# Designing a nanobody against an Alteromonadaceae glyoxalase

The target is a glyoxalase from Alteromonadaceae, possibly a single domain of it.

Target sequence: MSDSTSDWRDLTVDDAVAVSDFYVAVLGWQKEALAMGEYNDFIVKDSDGKVMGGICHRKGPNAEVPTGWLPYFTTRDFDASVSQVVEQGGKLLSKVREHGTARFVYVSDPSGAYFALYSEG

Starting nanobody, numbered sequentially along the chain: QVQLVESGGGLVQAEGSLRLSCLVSGDFRRFYFMGWYRQAPGKQREFVARIVFGGRIDYADSVRGRFTISKDNSKKTLYLQMGSLQPEDTAVYYCRLEGDDDYWGQGTQVTVSS

This is the structural model for those sequences.
Amino acid sequence: MSDSTSDWRDLTVDDAVAVSDFYVAVLGWQKEALAMGEYNDFIVKDSDGKVMGGICHRKGPNAEVPTGWLPYFTTRDFDASVSQVVEQGGKLLSKVREHGTARFVYVSDPSGAYFALYSEG
Amino acid sequence: QVQLVESGGGLVQAEGSLRLSCLVSGDFRRFYFMGWYRQAPGKQREFVARIVFGGRIDYADSVRGRFTISKDNSKKTLYLQMGSLQPEDTAVYYCRLEGDDDYWGQGTQVTVSS
């Protein structure tokens, strides 16, 4: 039994071109440009072509995303999980985004570690 | 065991509209992109639009502003709403799910006449 999308993660940085090149050189990853108008963000895959996630500039839709690899963790009850983030001493770091039935939000735990809370709907 | 069935193609006049559908059946596992590609006669297959994991939408420059990709998870259906169609949009359109495994539909023909 496998959980689809459990391995996706995003990295947001000031210079996604330079940082994506770092991972290509160090880990043998592959990258694919994702056009954002006047700049590119990147989809990254490991040396076997397995998708790892994205490396993105801190611009546009990602302007307020914290620096660091952000794993996506899936919840069965998005609204309950959002409430529990605050009740358990975490913080919401972005607005909740919706597209179709999917919803996600960037959060921090009480120690300041970041992740994306995600529901496919 | 994932199967993709496209529909909605056909013949349409320039400036017309079509909506393509892609019904997904079987067990969804580990996909990061769901989208549409097209291939015109004598050309390489090219990217049209995709929904990236997390909900971000990516369009080829040639269709941005004219085409809209969307999905309905309850119906397991991916859509491509195509507006302001031009003869250059004539192609076979393919639905694709990409993740740990890569799935393609059989394609649906779109023909735009002047």

All structures and outcomes here come from computation rather than laboratory measurement.

## Variant 1

What does Arg50→Glu do in the binder's CDR2?

Result: It is expected to hurt. Arg50 forms a salt bridge with target Glu32, whereas the variant cannot be placed reliably on the target. Reversing the charge probably turns attraction into repulsion.

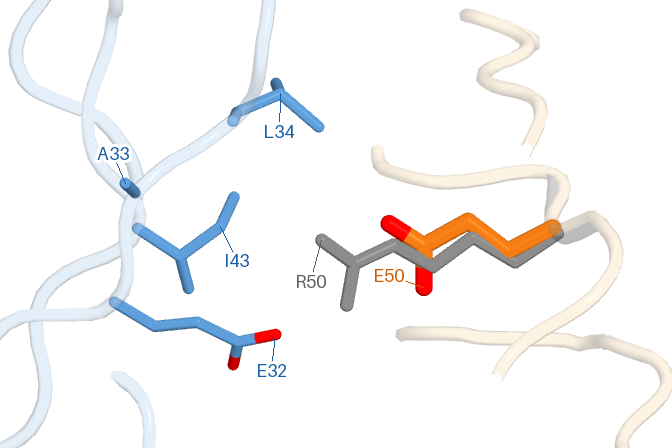
Arg50→Glu laid onto the earlier pose near target Glu32 and Leu34, with the old side chain gray, the new one orange and target residues blue. Throughout, dashed lines are the polar contacts of just the one model drawn; the description keeps to bonds found in a majority of the models.

## Variant 2

How does Arg30→Lys in CDR1 fare?

Result: Predicted binding is about unchanged. Arg30 only grazes target residues Ser2 to Thr5, and lysine finds no lasting partner. The pose shifts, and binder Tyr32 loses target Thr5 while binder Asn73 loses its hydrogen bond to target Glu120, suggesting these contacts are dispensable.

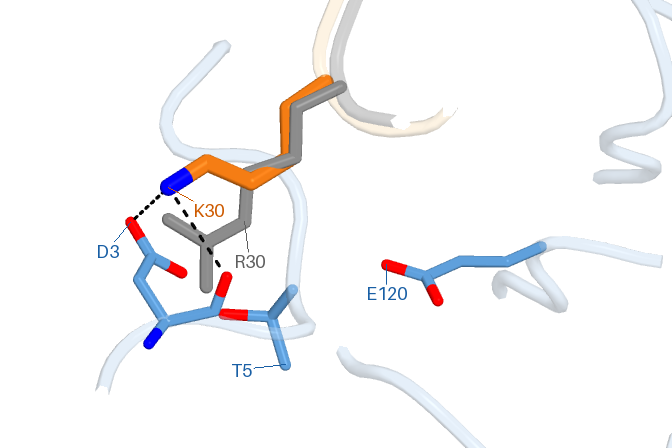
Arg30→Lys near target Asp3, Thr5 and Glu120, with the old binder laid onto the new pose.

## Variant 3

What follows from Asp58→Leu in CDR2?

Result: The replacement is predicted to be harmless, without being a gain. Both side chains rest against target Leu34, so that contact apparently needs no charge. Elsewhere, binder Tyr32 and Phe53 leave target Thr5, and binder Ile57 leaves target His99.

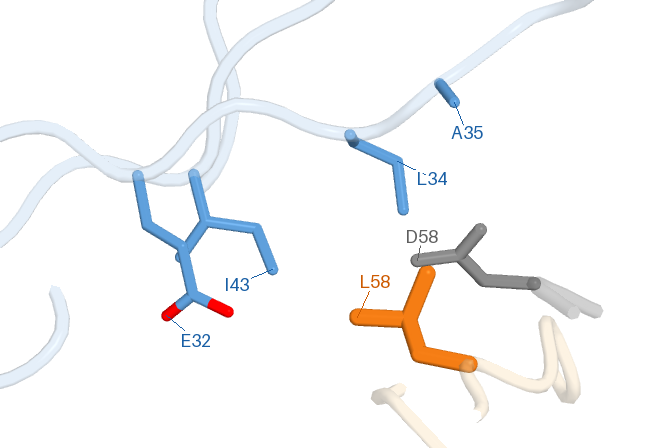
Asp58→Leu with target Glu32, Leu34, Ala35 and Ile43.

## Variant 4

What is the effect of Tyr32→Ile in CDR1?

Result: It is expected neither to help nor to hurt. Isoleucine keeps tyrosine's contacts with target Trp8 and Val51 but drops Thr5, so a nonpolar side chain seems sufficient. Binder Val52 gains target Ile43, while binder Phe33 and Phe53 lose target Trp8 and Thr5, respectively.

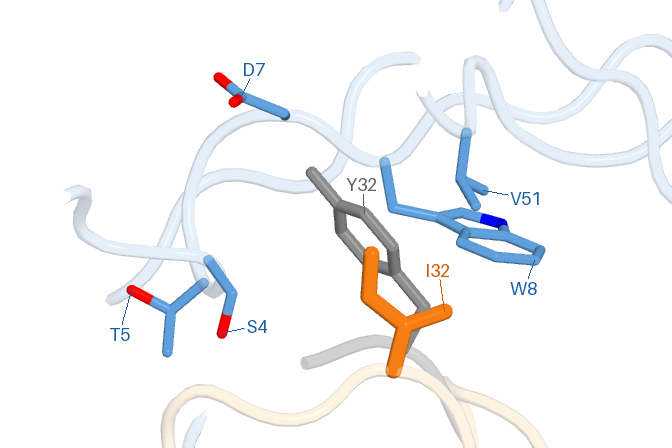
Tyr32→Ile with target Thr5, Trp8 and Val51.

## Variant 5

How does Phe33→Thr in CDR1 compare with the running best?

Result: The variant is a poorer predicted binder, with no dependable binding mode. Phe33 lies against target Trp8, Ile43 and Val51. Small, polar threonine is probably a weak match for this hydrophobic patch.

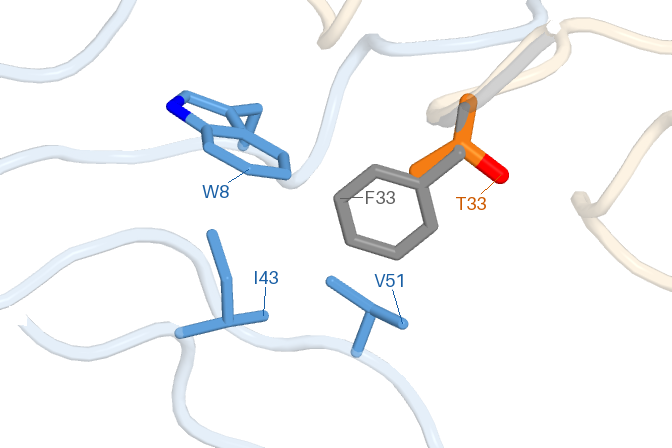
Phe33→Thr laid onto the earlier pose beside target Trp8, Ile43 and Val51.

## Variant 6

What happens with Gly55→Arg in CDR2?

Result: This is predicted to be harmful. Gly55 only brushes target His99, and with arginine the binder's placement becomes uncertain. A long, positive side chain may be hard to accommodate here, though the contacts do not establish why.

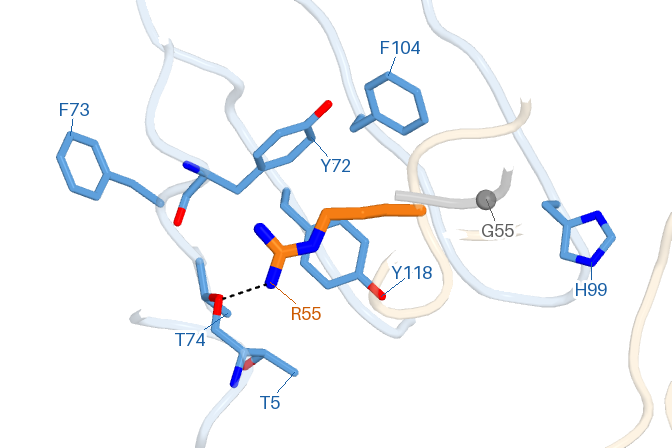
Gly55→Arg with target Tyr72, His99, Phe104 and Tyr118.

## Variant 7

And Gly55→Tyr at the same position?

Result: Tyrosine is also expected to hurt. Glycine's light touch on target His99 again gives way to an unreliable pose. Arginine and tyrosine differ chemically but are both large, which suggests crowding.

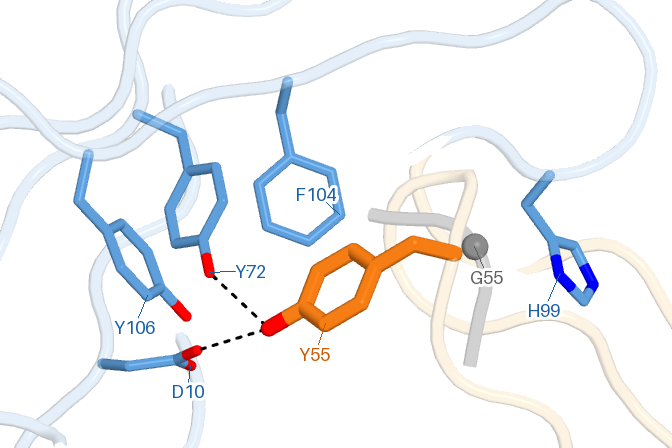
Gly55→Tyr with target Tyr72, His99 and Phe104.

## Variant 8

What does Phe53→Met do in CDR2?

Result: It yields a poorer predicted binder. Phe53 nestles against target Thr5 and the aromatic Trp8, Tyr72 and Tyr118, while the methionine variant has no well-defined pose. Methionine is hydrophobic too, so the flat, rigid ring is probably what matters.

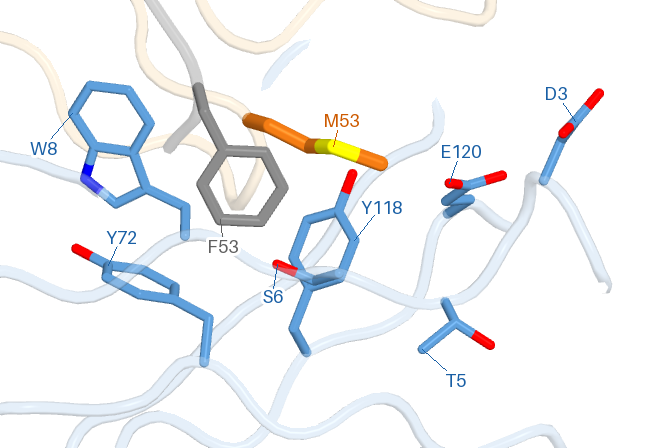
Phe53→Met with target Thr5, Trp8, Tyr72 and Tyr118.

## Variant 9

How does Gly54→Pro in CDR2 fare?

Result: The variant is a far better predicted binder and becomes the running best. Glycine hardly reaches target Tyr72, Phe104 and Tyr118, but proline sits against all three. Its ring plausibly fills this aromatic hollow and may stiffen the loop.

Binder Tyr32 also gains a hydrogen bond to the backbone of target Asp7, and binder Val52 meets target Ile43. Binder Ile57 loses target His99.

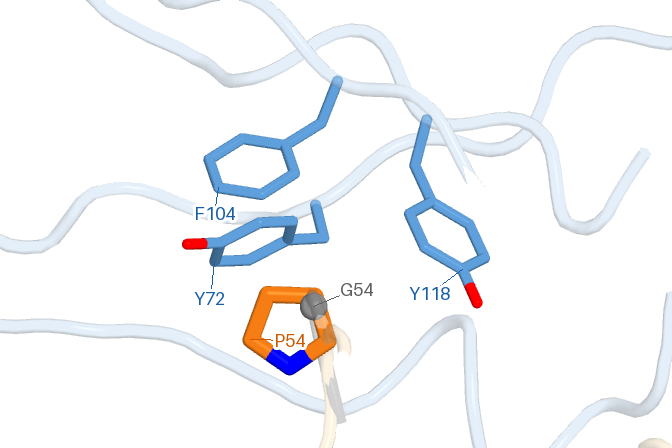
Gly54→Pro with target Tyr72, Phe104 and Tyr118.

## Variant 10

With Pro54 in place, what does Arg30→Lys do?

Result: It is predicted to be harmless but brings no benefit. Arg30 now touches target Ser2, and lysine holds no consistent contact. This link to the target's N-terminus seems to contribute little.

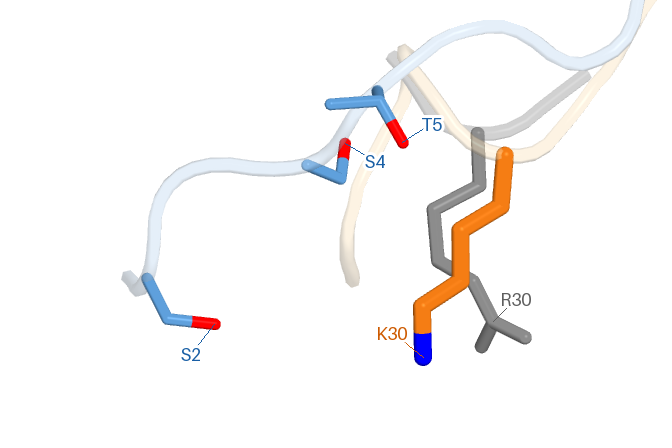
Arg30→Lys with target Ser2, Ser4 and Thr5.

## Variant 11

What comes of Phe33→Ile in the Pro54 design?

Result: This is predicted to be helpful, and Ile33 joins Pro54 in the running best. Phenylalanine touches target Trp8, Ile43, Lys45 and Val51, while isoleucine keeps only Ile43 and Val51. Unlike threonine, which was tried before Pro54, it is fully nonpolar, and its compact shape may let the binder settle better.

Binder Arg50 gains a hydrogen bond to the backbone of target Ala33. The improvement comes despite like charges drawing close: binder Arg96 to target Lys45, and binder Glu98 to target Glu32.

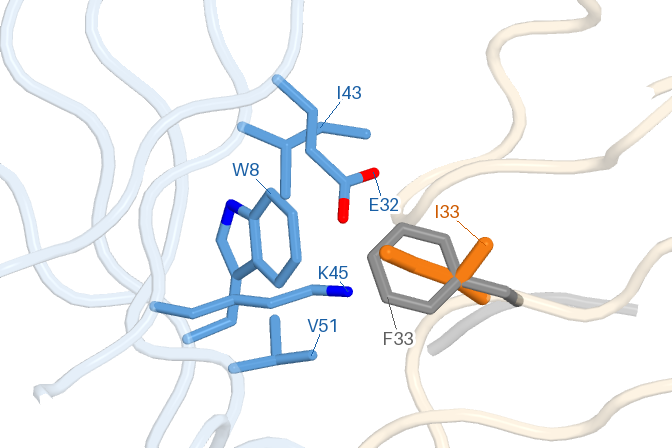
Phe33→Ile with target Trp8, Ile43, Lys45 and Val51.

## Variant 12

What is the effect of Arg56→Phe in CDR2?

Result: Little change in binding is predicted. Arg56 forms a salt bridge with target Asp10 and leans on Leu34. Phenylalanine exchanges both for contact with target Met36, which may offset the loss.

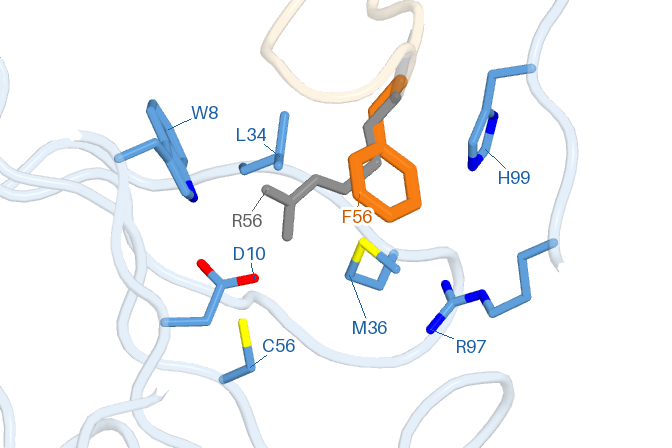
Arg56→Phe with target Asp10, Leu34 and Met36.

## Variant 13

How does Arg50→Val compare with the running best?

Result: It is expected to hurt. Short, nonpolar valine replaces neither the salt bridge to target Glu32 nor the hydrogen bond to the Ala33 backbone. Binder Asp58 also loses target Leu34, and binder Asp100 loses its salt bridge with target Lys50.

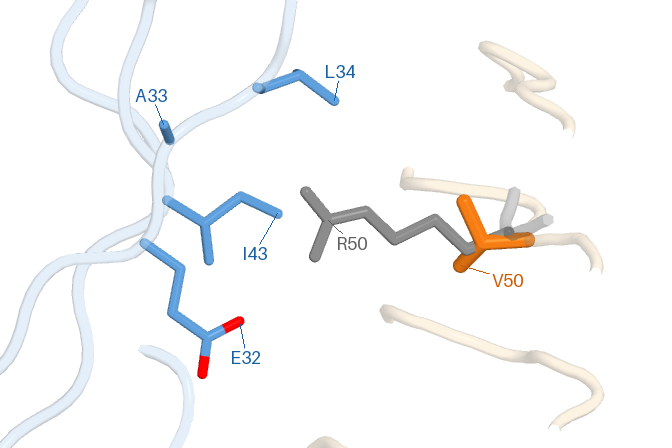
Arg50→Val with target Glu32, Ala33, Leu34 and Ile43.

## Variant 14

What about Arg50→Asn?

Result: This too is a poorer predicted binder. Asparagine can form hydrogen bonds, yet holds neither target Glu32 nor Ala33, and the same contacts of binder Asp58 and Asp100 disappear. Polarity without reach or positive charge seems insufficient.

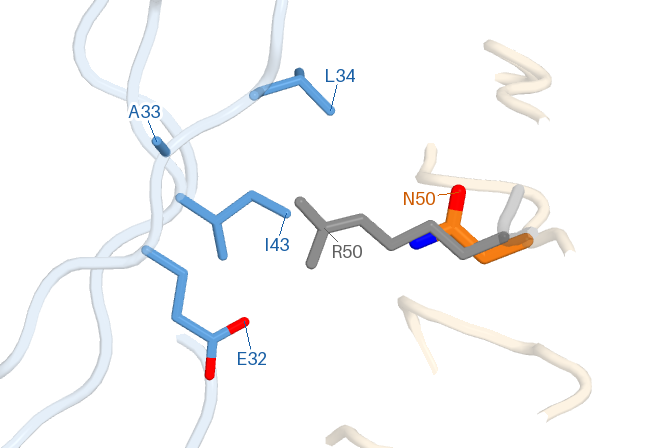
Arg50→Asn with target Glu32, Ala33, Leu34 and Ile43.

## Variant 15

What happens with Gly55→Asp?

Result: The replacement is predicted to be harmless, and the running best keeps glycine. The Gly55 backbone now hydrogen-bonds to target His99. Aspartate instead forms a salt bridge with target Arg97 and touches His99 and Phe104, for no net gain. It may fit because it is smaller than arginine or tyrosine and suits the nearby charge, although those two were tried on the starting design.

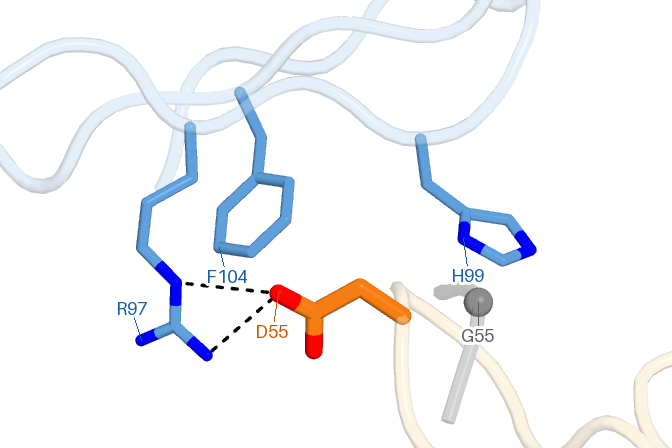
Gly55→Asp with target Arg97, His99 and Phe104.

## Variant 16

How does Arg56→Tyr fare?

Result: It is expected to make little difference. Tyrosine gives up the salt bridge to target Asp10, keeps Leu34 and adds Met36. As with phenylalanine, nonpolar contact appears to compensate for the lost charge pair.

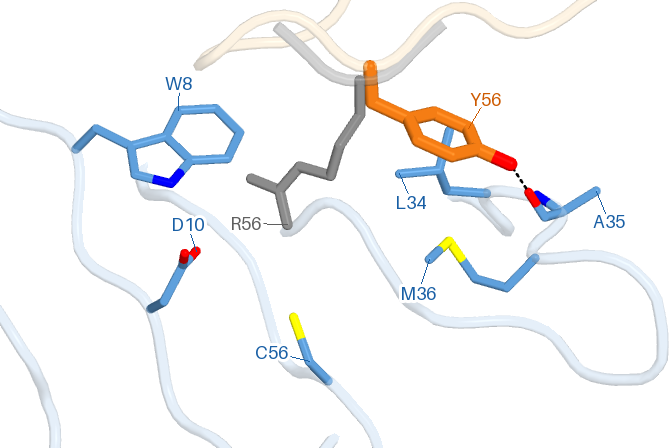
Arg56→Tyr with target Asp10, Leu34 and Met36.

## Variant 17

What does Arg50→Gly do?

Result: Removing the side chain is predicted to be harmful. The bonds to target Glu32 and Ala33 vanish, and binder Val52, Asp58 and Asp100 lose target Trp8, Leu34 and Lys50, respectively. Arg50 probably anchors the surrounding interface.

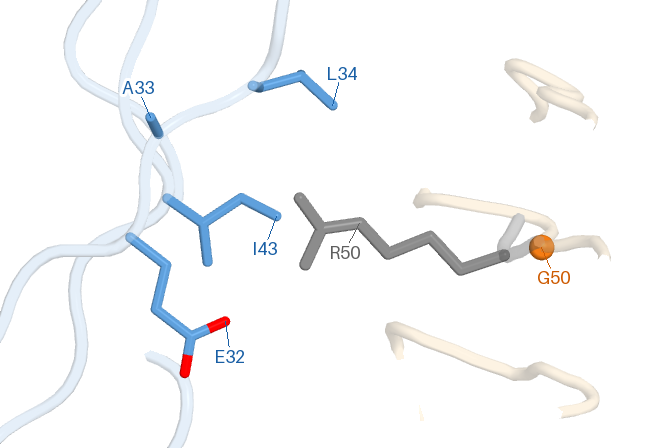
Arg50→Gly with target Glu32, Ala33, Leu34 and Ile43.

## The final design

The best design overall carries Phe33→Ile + Gly54→Pro. It is a far better predicted binder than the start, with a confidently modelled interface.

Final sequence: QVQLVESGGGLVQAEGSLRLSCLVSGDFRRFYIMGWYRQAPGKQREFVARIVFPGRIDYADSVRGRFTISKDNSKKTLYLQMGSLQPEDTAVYYCRLEGDDDYWGQGTQVTVSS

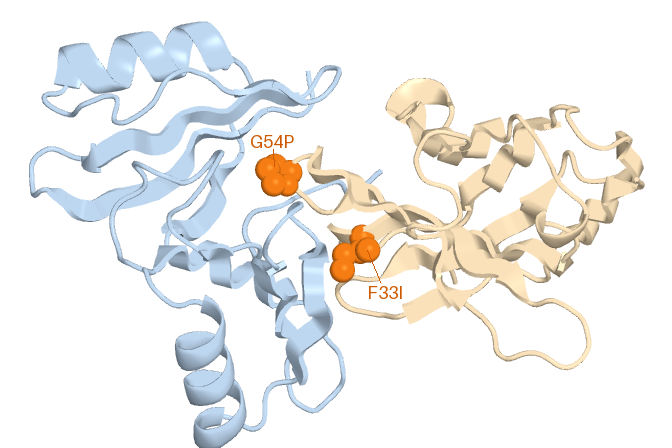
The final complex, with the target pale blue, the binder pale orange and side chains that differ from the start as orange spheres.

## What this target wants

The predictions favor nonpolar shape matching beside a charged anchor. Binder Phe53 supplies a ring for target Trp8, Tyr72 and Tyr118, and Pro54, the source of the largest gain, meets target Tyr72, Phe104 and Tyr118. Binder position 33 does best with isoleucine against target Ile43 and Val51. Position 50 favors arginine, whose long, positive side chain reaches target Glu32 and the Ala33 backbone.

Binder positions 30, 32, 56 and 58 tolerate the replacements tried, and position 55 accepts glycine or aspartate, but new contacts at these sites bring no predicted gain. The predictions argue against short, neutral or acidic residues at 50, threonine at 33, losing the ring at 53, and bulky side chains at 55.